# Mutating a nanobody against a DUF6970 domain-containing protein

Target, a DUF6970 domain-containing protein from Bacteroidota: MKYILLMSAGLMIFAACNKSGKITGGSACIKGKVTDFRSGTEICSSGATVKQYTFQSQNVYVFDQGTCGADFARPVLHENCDTLGFLGGIAGNGAINGQHFYDNATYVSTIWSN

Starting nanobody, numbered sequentially along the chain: DVQLVESGGGLVNPGGSLRLSCAASGRFFEWKTVGWFRQAPGKEREFVVAIDPNGNTQDAVSLEGRFTISRDNAKNTVYLQINSLRPEDTAVYYCASSSISSPGLVPDPSSYDYWGQGTLVTVSS

A model of the two together, with the target as the first chain:
Amino acid sequence: MKYILLMSAGLMIFAACNKSGKITGGSACIKGKVTDFRSGTEICSSGATVKQYTFQSQNVYVFDQGTCGADFARPVLHENCDTLGFLGGIAGNGAINGQHFYDNATYVSTIWSN
Amino acid sequence: DVQLVESGGGLVNPGGSLRLSCAASGRFFEWKTVGWFRQAPGKEREFVVAIDPNGNTQDAVSLEGRFTISRDNAKNTVYLQINSLRPEDTAVYYCASSSISSPGLVPDPSSYDYWGQGTLVTVSS
């Protein structure tokens, strides 16, 4: 008598959707912003992202419409959905709240991409 | 995704002032660069002034600072304050909005994706 390895794990195989296009983080209001962002006709067909960082001891979210154009403005939102500022734009801004963003932010995750 | 409606045009005397409004509908207006352009009869559309999401502005040097742009993101509205009006300021004034990215060439009308129908400003001569 011996073991039968029961492969009842069949339910885990394909229920695990890959999440290209799934929203995997953020507060409820951030998830709402991402939903509106990804449904817009203004983002690139691929390469658009929303990335979470820790910046100034807070969760912040950078919205990037992708690489199908030049000179992107990338909104940076606080967890409460306040807009903290924009990276890029007319002046080529790299600072948020008085500090250079990428020198002072720690990447956490990409919560959505296409 | 953005619709723009200008208002506030009309007949004014030389030396007067006028404030135009550009009301937007749609999502993410506060993330976009907005510009004002004008077109006098028989002339090409010309750049007046623009404002980015951070509040940085660029204006046409030939207008000598008489045109000031501001934005109120809570109302999804951009304003054009025109001071010291001259007869040569008579034109249809248009607001225009970029996509989420900044326009590559801020004064170039082809860098703007959305346009209002315009509002006429007439300065009596």

All structures and binding outcomes here are computed predictions, not measurements.

## Variant 1

In CDR1, p.Trp31Met is predicted to destabilize the complex severely. Trp31 lies against target Phe37, Phe63, Pro75, Leu77 and Phe86, whereas the mutant cannot be placed reliably. A slender methionine probably cannot cover this hydrophobic patch as an indole does.

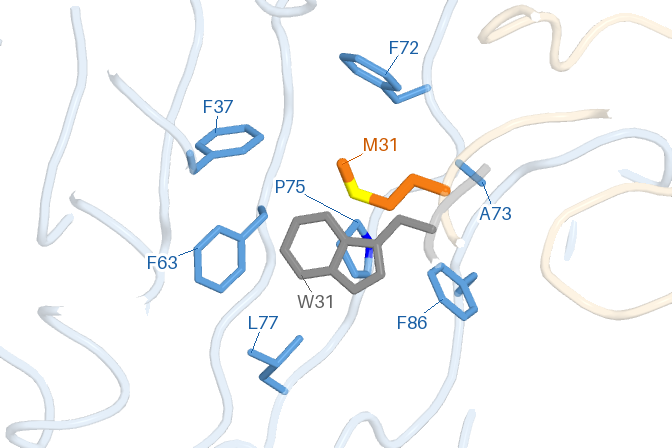
p.Trp31Met near target Phe37, Phe63 and Phe86, with the old side chain gray, the new one orange and target residues blue. These views use one predicted model apiece and draw its polar contacts as dashes; the discussion ignores those that don't recur across predictions.

## Variant 2

With p.Glu30Ala in CDR1, predicted affinity is lower. Glu30 only grazes target Lys33 and Phe86, yet the mutant's placement is uncertain. Attraction between its carboxylate and that lysine may contribute.

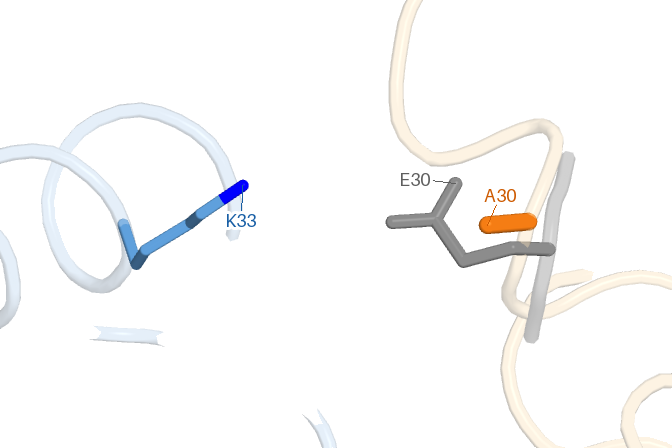
p.Glu30Ala beside target Lys33.

## Variant 3

Combining p.Pro53Ile + p.Ser102Gly + p.Tyr114Arg gives much lower predicted affinity. Before mutation, Pro53 (CDR2) rests on target Phe86. In CDR3, Ser102 skims target residues 70–73 and Tyr114 hydrogen-bonds to target Glu42. No dependable binding mode emerges, and the three effects cannot be separated.

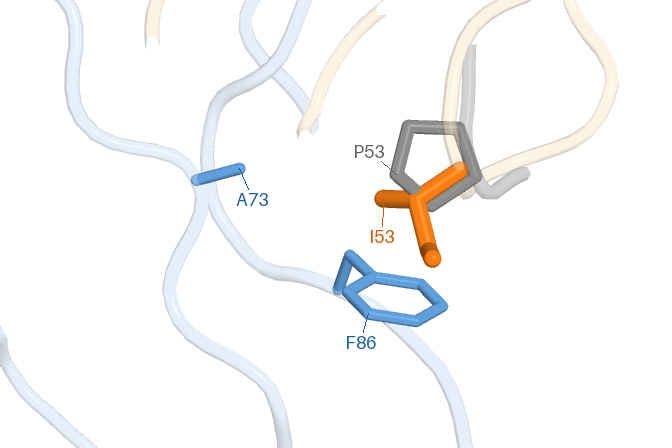
p.Pro53Ile near target Ala73 and Phe86, overlaid on the earlier pose.

## Variant 4

p.Trp31Phe + p.Asp52Gly + p.Asn54Met is predicted to destabilize the complex greatly, leaving its arrangement unresolved. The ring at position 31 shrinks, and CDR2 gives up the side chains that hydrogen-bond to the target backbone, Asp52 at Ile90 and Asn54 at Phe86. Any of these changes could matter.

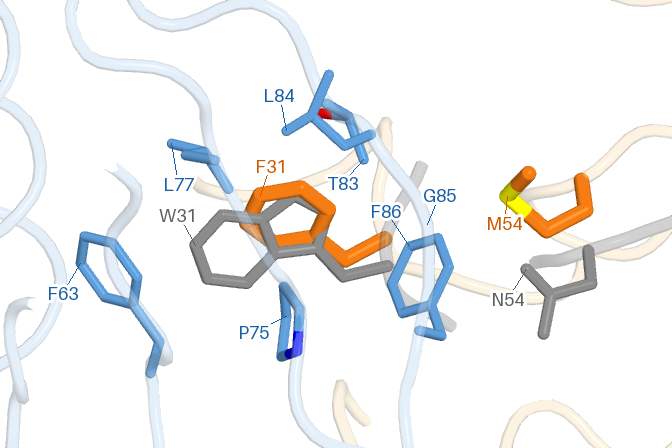
p.Trp31Phe and p.Asn54Met near target Phe63, Leu77 and Phe86.

## Variant 5

p.Arg27Lys in CDR1 leaves predicted affinity essentially unchanged. Both side chains lie against target Asp36, and lysine trades a hydrogen bond to target Ser39 for a salt bridge with that aspartate. Either cation seems acceptable. The starting design remains the current lead.

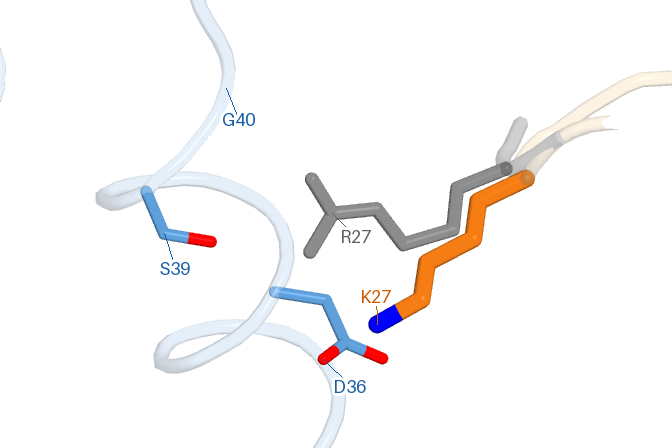
p.Arg27Lys beside target Asp36 and Ser39.

## Variant 6

For p.Pro53Ala + p.Gly104Asp, predicted affinity is lower and the docking is uncertain. Alanine offers target Phe86 less surface than proline. Gly104 in CDR3 has no persistent target contact, though aspartate could alter the loop's shape or charge.

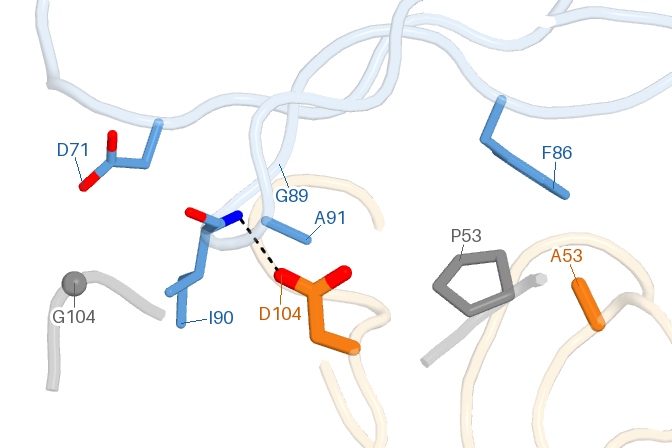
p.Pro53Ala and p.Gly104Asp near target Asp71, Phe86 and Ile90.

## Variant 7

p.Pro53Trp + p.Ser99Gly is predicted to stabilize the complex and becomes the current lead. Trp53 extends proline's contact with target Phe86 to Thr83 and Gly85, plausibly burying more surface. Position 99 in CDR3 remains peripheral. The nanobody also shifts: Trp31 reaches target Thr83, the Ile100 backbone hydrogen-bonds to target Glu42, and Ser101 bonds to target Gln65.

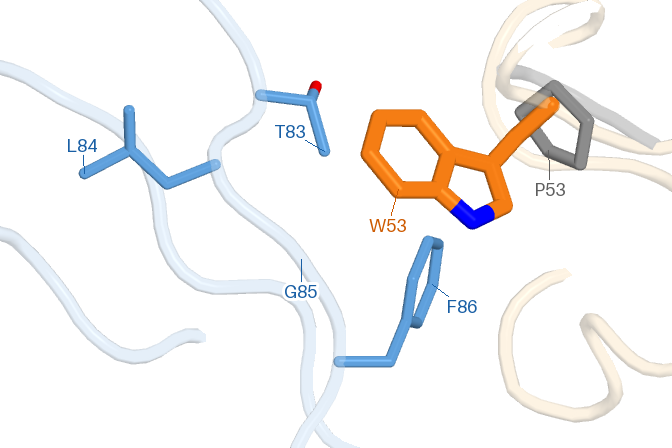
p.Pro53Trp beside target residues 83–86, with the old binder overlaid on the new pose.

## Variant 8

In CDR3, p.Ile100Val + p.Pro103Ala lowers predicted affinity sharply. The shorter valine still meets target Glu42 and Gln65 but loses target Phe37 and the backbone hydrogen bond. Ala103 lacks proline's contacts with target Ala73 and Phe86. Ser101's bond to target Gln65 also disappears, suggesting a loosened loop.

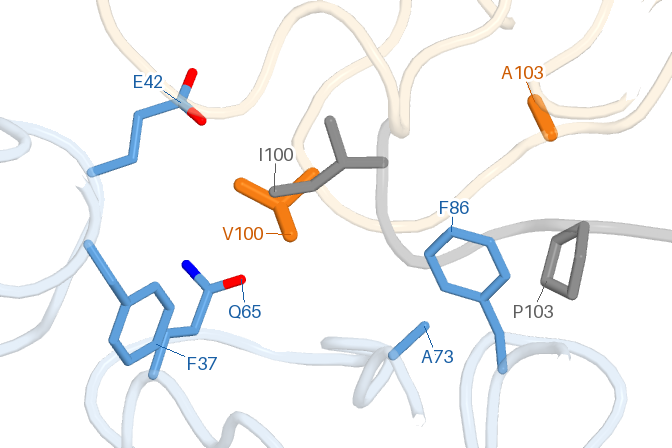
p.Ile100Val and p.Pro103Ala near target Phe37, Glu42 and Phe86.

## Variant 9

p.Ile100Gly + p.Ser101Asn is predicted to destabilize the complex strongly. Glycine surrenders isoleucine's contacts with target Phe37, Glu42 and Gln65. Asn101 keeps a hydrogen bond to the target Ala73 backbone and reaches target Phe86, but loses serine's contacts with target Gln65 and Phe72. CDR3 appears to be poorly seated.

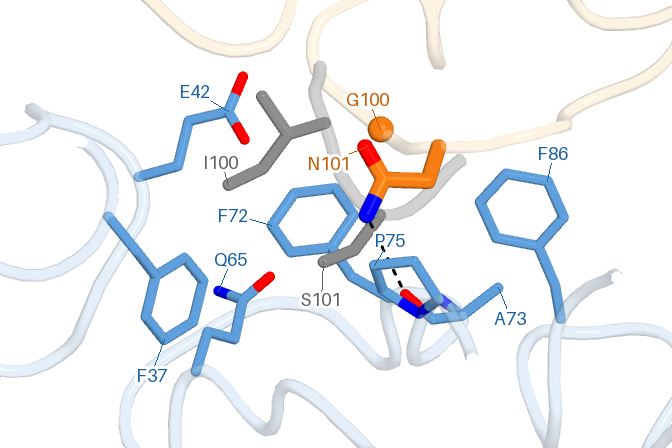
p.Ile100Gly and p.Ser101Asn near target Glu42, Gln65 and Phe72.

## Variant 10

The reversion p.Trp53Pro has lower predicted affinity than the current lead. Proline retains target Phe86 but cannot reach Thr83 or Gly85, and Trp31 loses target Thr83 too. Because Gly99 stays, this comparison isolates a benefit from Trp53.

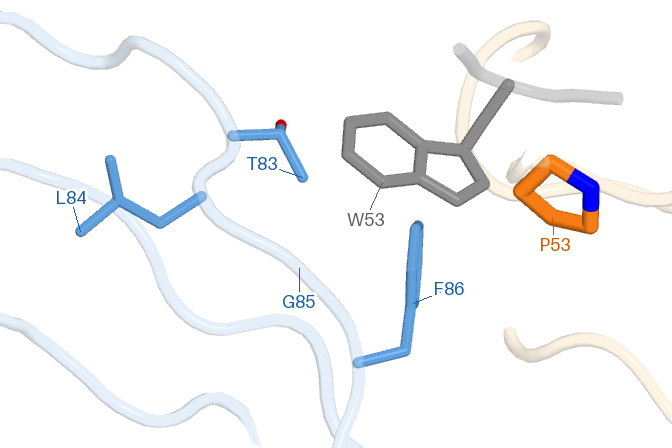
p.Trp53Pro beside target residues 83–86.

## Variant 11

Predicted affinity is higher with p.Lys32Arg + p.Pro103Lys + p.Pro109Glu, and all three carry forward into the current lead. Arg32 in CDR1 preserves the salt bridge to target Glu42. In CDR3, Lys103 gives up proline's contacts with target Ala73 and Phe86, and position 109 has no lasting contact before or after. These contacts do not explain the gain.

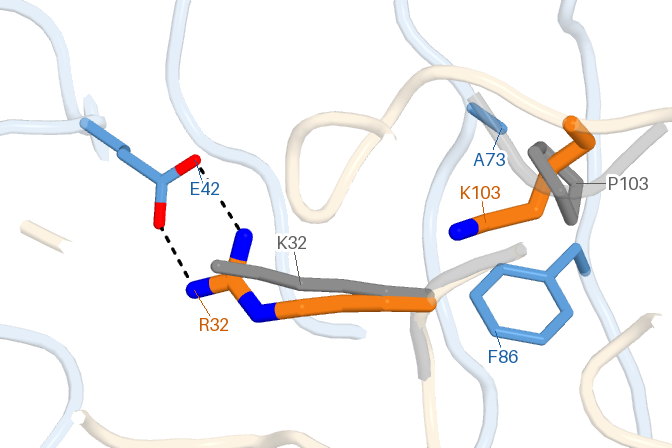
p.Lys32Arg and p.Pro103Lys near target Glu42, Ala73 and Phe86.

## Variant 12

p.Ser101Trp + p.Lys103Val is predicted to destabilize the complex. Trp101 adds contacts with target Glu42 and Ile43, and Val103 reaches target Ala73 and Phe86. However, serine's hydrogen bond to target Gln65 goes, as do Ile100's backbone bond to target Glu42 and Trp31's contact with target Phe37. The added bulk may displace better interactions.

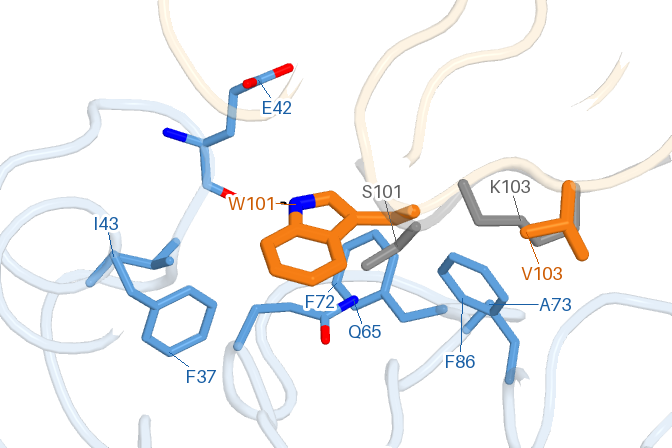
p.Ser101Trp and p.Lys103Val near target Glu42, Gln65 and Phe86.

## Variant 13

With p.Phe28Tyr in CDR1, predicted affinity is far lower. The ring still lies against target Asp36 and Phe37 and gains a hydrogen bond to the latter's backbone, while Arg27 loses a salt bridge to target Asp36. Accommodating the hydroxyl may strain the fit, though the contacts hardly explain so large a drop.

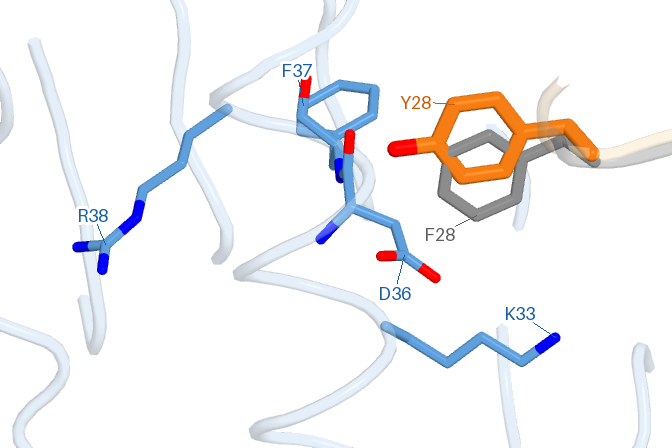
p.Phe28Tyr beside target Lys33, Asp36 and Phe37.

## Variant 14

Predicted affinity falls with p.Glu30Ala + p.Ser101Ala. Ala30 cannot form the salt bridge that Glu30 now makes with target Lys33. Ala101 stays against target Phe72 but has no hydroxyl for target Gln65. The result agrees with variant 2, so serine's own contribution remains unclear.

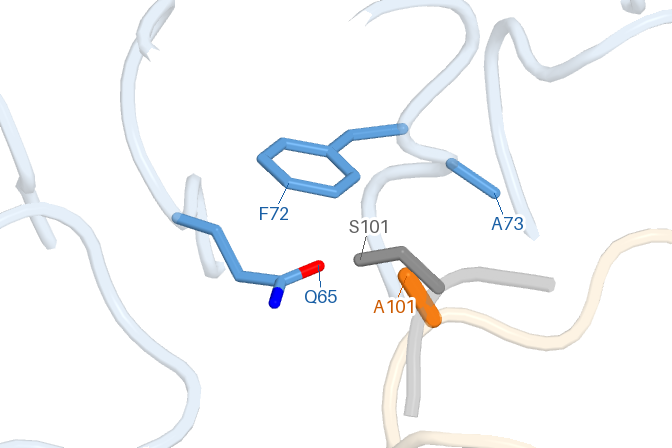
p.Ser101Ala beside target Gln65, Phe72 and Ala73.

## Variant 15

p.Lys103Glu + p.Tyr114Ser makes little difference to predicted affinity, and the current lead stands. Glu103 brushes target Ala73 and residues 88–91, where lysine makes no lasting contact. Ser114 loses tyrosine's packing and hydrogen bond with target Glu42, and Arg27's salt bridge to target Asp36 lapses. These interactions may be dispensable, or offset by a new bond from the backbone of framework Asp1 to target Glu42.

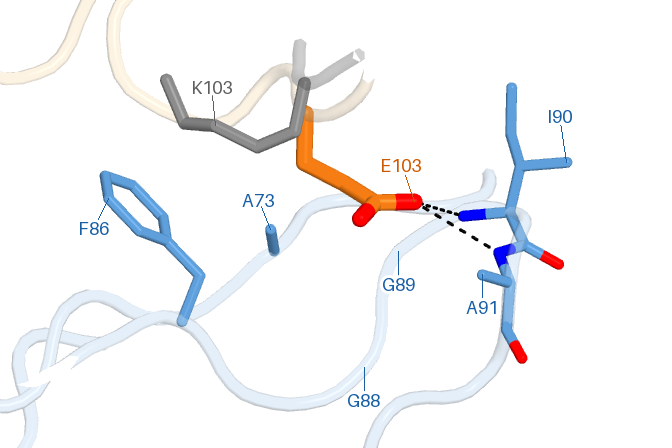
p.Lys103Glu near target Ala73, Phe86 and residues 88–91.

## Variant 16

p.Trp53Phe + p.Ile100Arg is predicted to destabilize the complex substantially. The nanobody shifts, with Phe53 keeping target Phe86 and reaching Ala73, Gly88 and Gly89. Arg100 abandons target Phe37 and Glu42 and merely skims Ala70 and Asp71. CDR2 regains hydrogen bonds to the target backbone, apparently too little to offset this and Ser101's lost contacts with target Gln65 and Phe72.

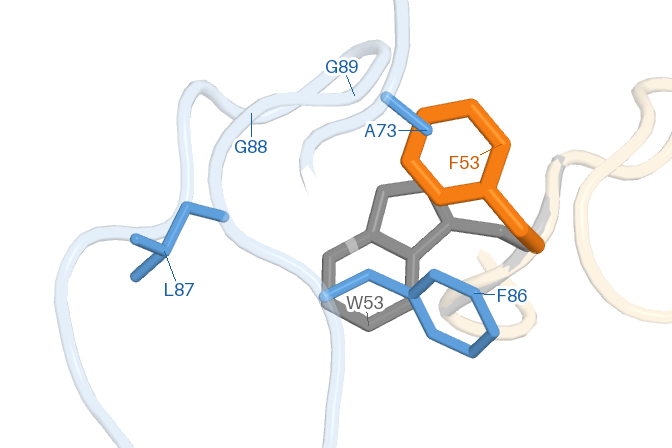
p.Trp53Phe near target Ala73 and residues 86–89, with the old binder overlaid on the new pose.

## Variant 17

For p.Phe28Ala + p.Ile100Leu, predicted affinity is much lower, with no trustworthy binding mode. Both original side chains contact target Phe37. Removing the ring and moving isoleucine's branch may undermine that shared packing, though neither effect is isolated.

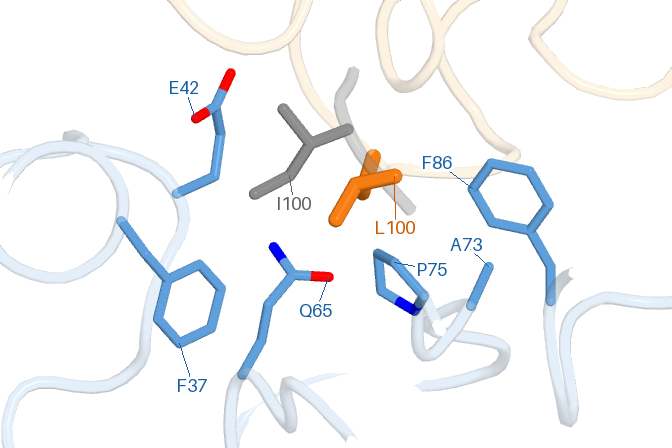
p.Ile100Leu near target Phe37, Glu42 and Gln65.

## Variant 18

In CDR3, p.Gly104Pro is predicted to stabilize the complex and becomes the current lead. Neither residue holds a contact with the target, so the effect seems indirect. Proline restricts backbone rotation and may favor the loop's bound shape.

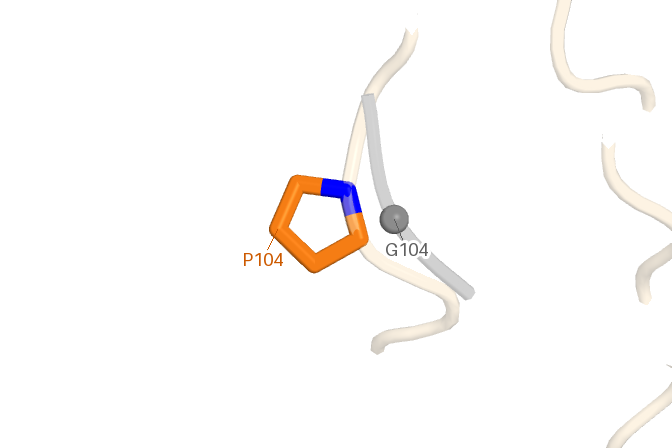
p.Gly104Pro, with no target residue close enough to be drawn.

## What this target wants from a binder

The best design is variant 18: DVQLVESGGGLVNPGGSLRLSCAASGRFFEWRTVGWFRQAPGKEREFVVAIDWNGNTQDAVSLEGRFTISRDNAKNTVYLQINSLRPEDTAVYYCASSGISSKPLVPDESSYDYWGQGTLVTVSS

It carries p.Lys32Arg + p.Pro53Trp + p.Ser99Gly + p.Pro103Lys + p.Gly104Pro + p.Pro109Glu. Its predicted affinity is far higher than the starting design's, and its interface is confidently modelled.

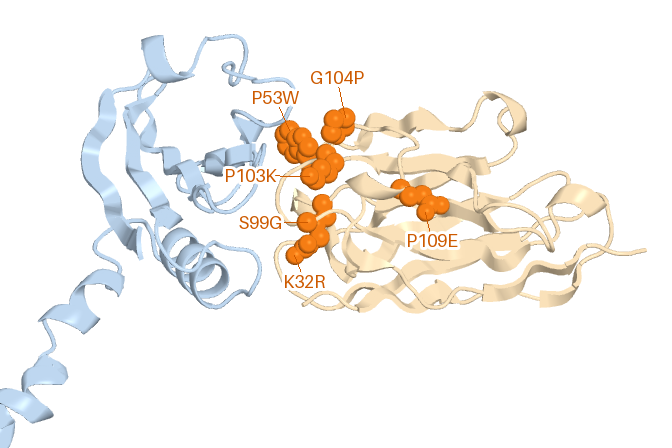
The final complex, with the target pale blue, the binder pale orange and side chains that differ from the start as orange spheres.

The predictions favor a closely fitted aromatic core: binder Trp31 on the hydrophobic patch around target Phe37, Phe63 and Phe86, Phe28 against target Asp36 and Phe37, and Trp53 across target Thr83, Gly85 and Phe86. In CDR3, they favor Ile100 against target Phe37, Glu42 and Gln65, a small hydrogen-bonding Ser101 facing target Gln65 and Ala73, and proline at 104. Replacements at 100 and 101 all fare worse, but each comes with another mutation, so that evidence is less direct.

Around the core, the favored charges complement the target: binder Glu30 for target Lys33, a cation at 32 for target Glu42, and one at 27 for target Asp36. Binder positions 103 and 114 appear more tolerant.

The predictions argue against shrinking the binder's side chains at 31 or 53, adding a hydroxyl at 28, neutralizing Glu30 or reshaping Ile100. Extra contacts alone are a poor guide, since several variants gain them while losing predicted affinity.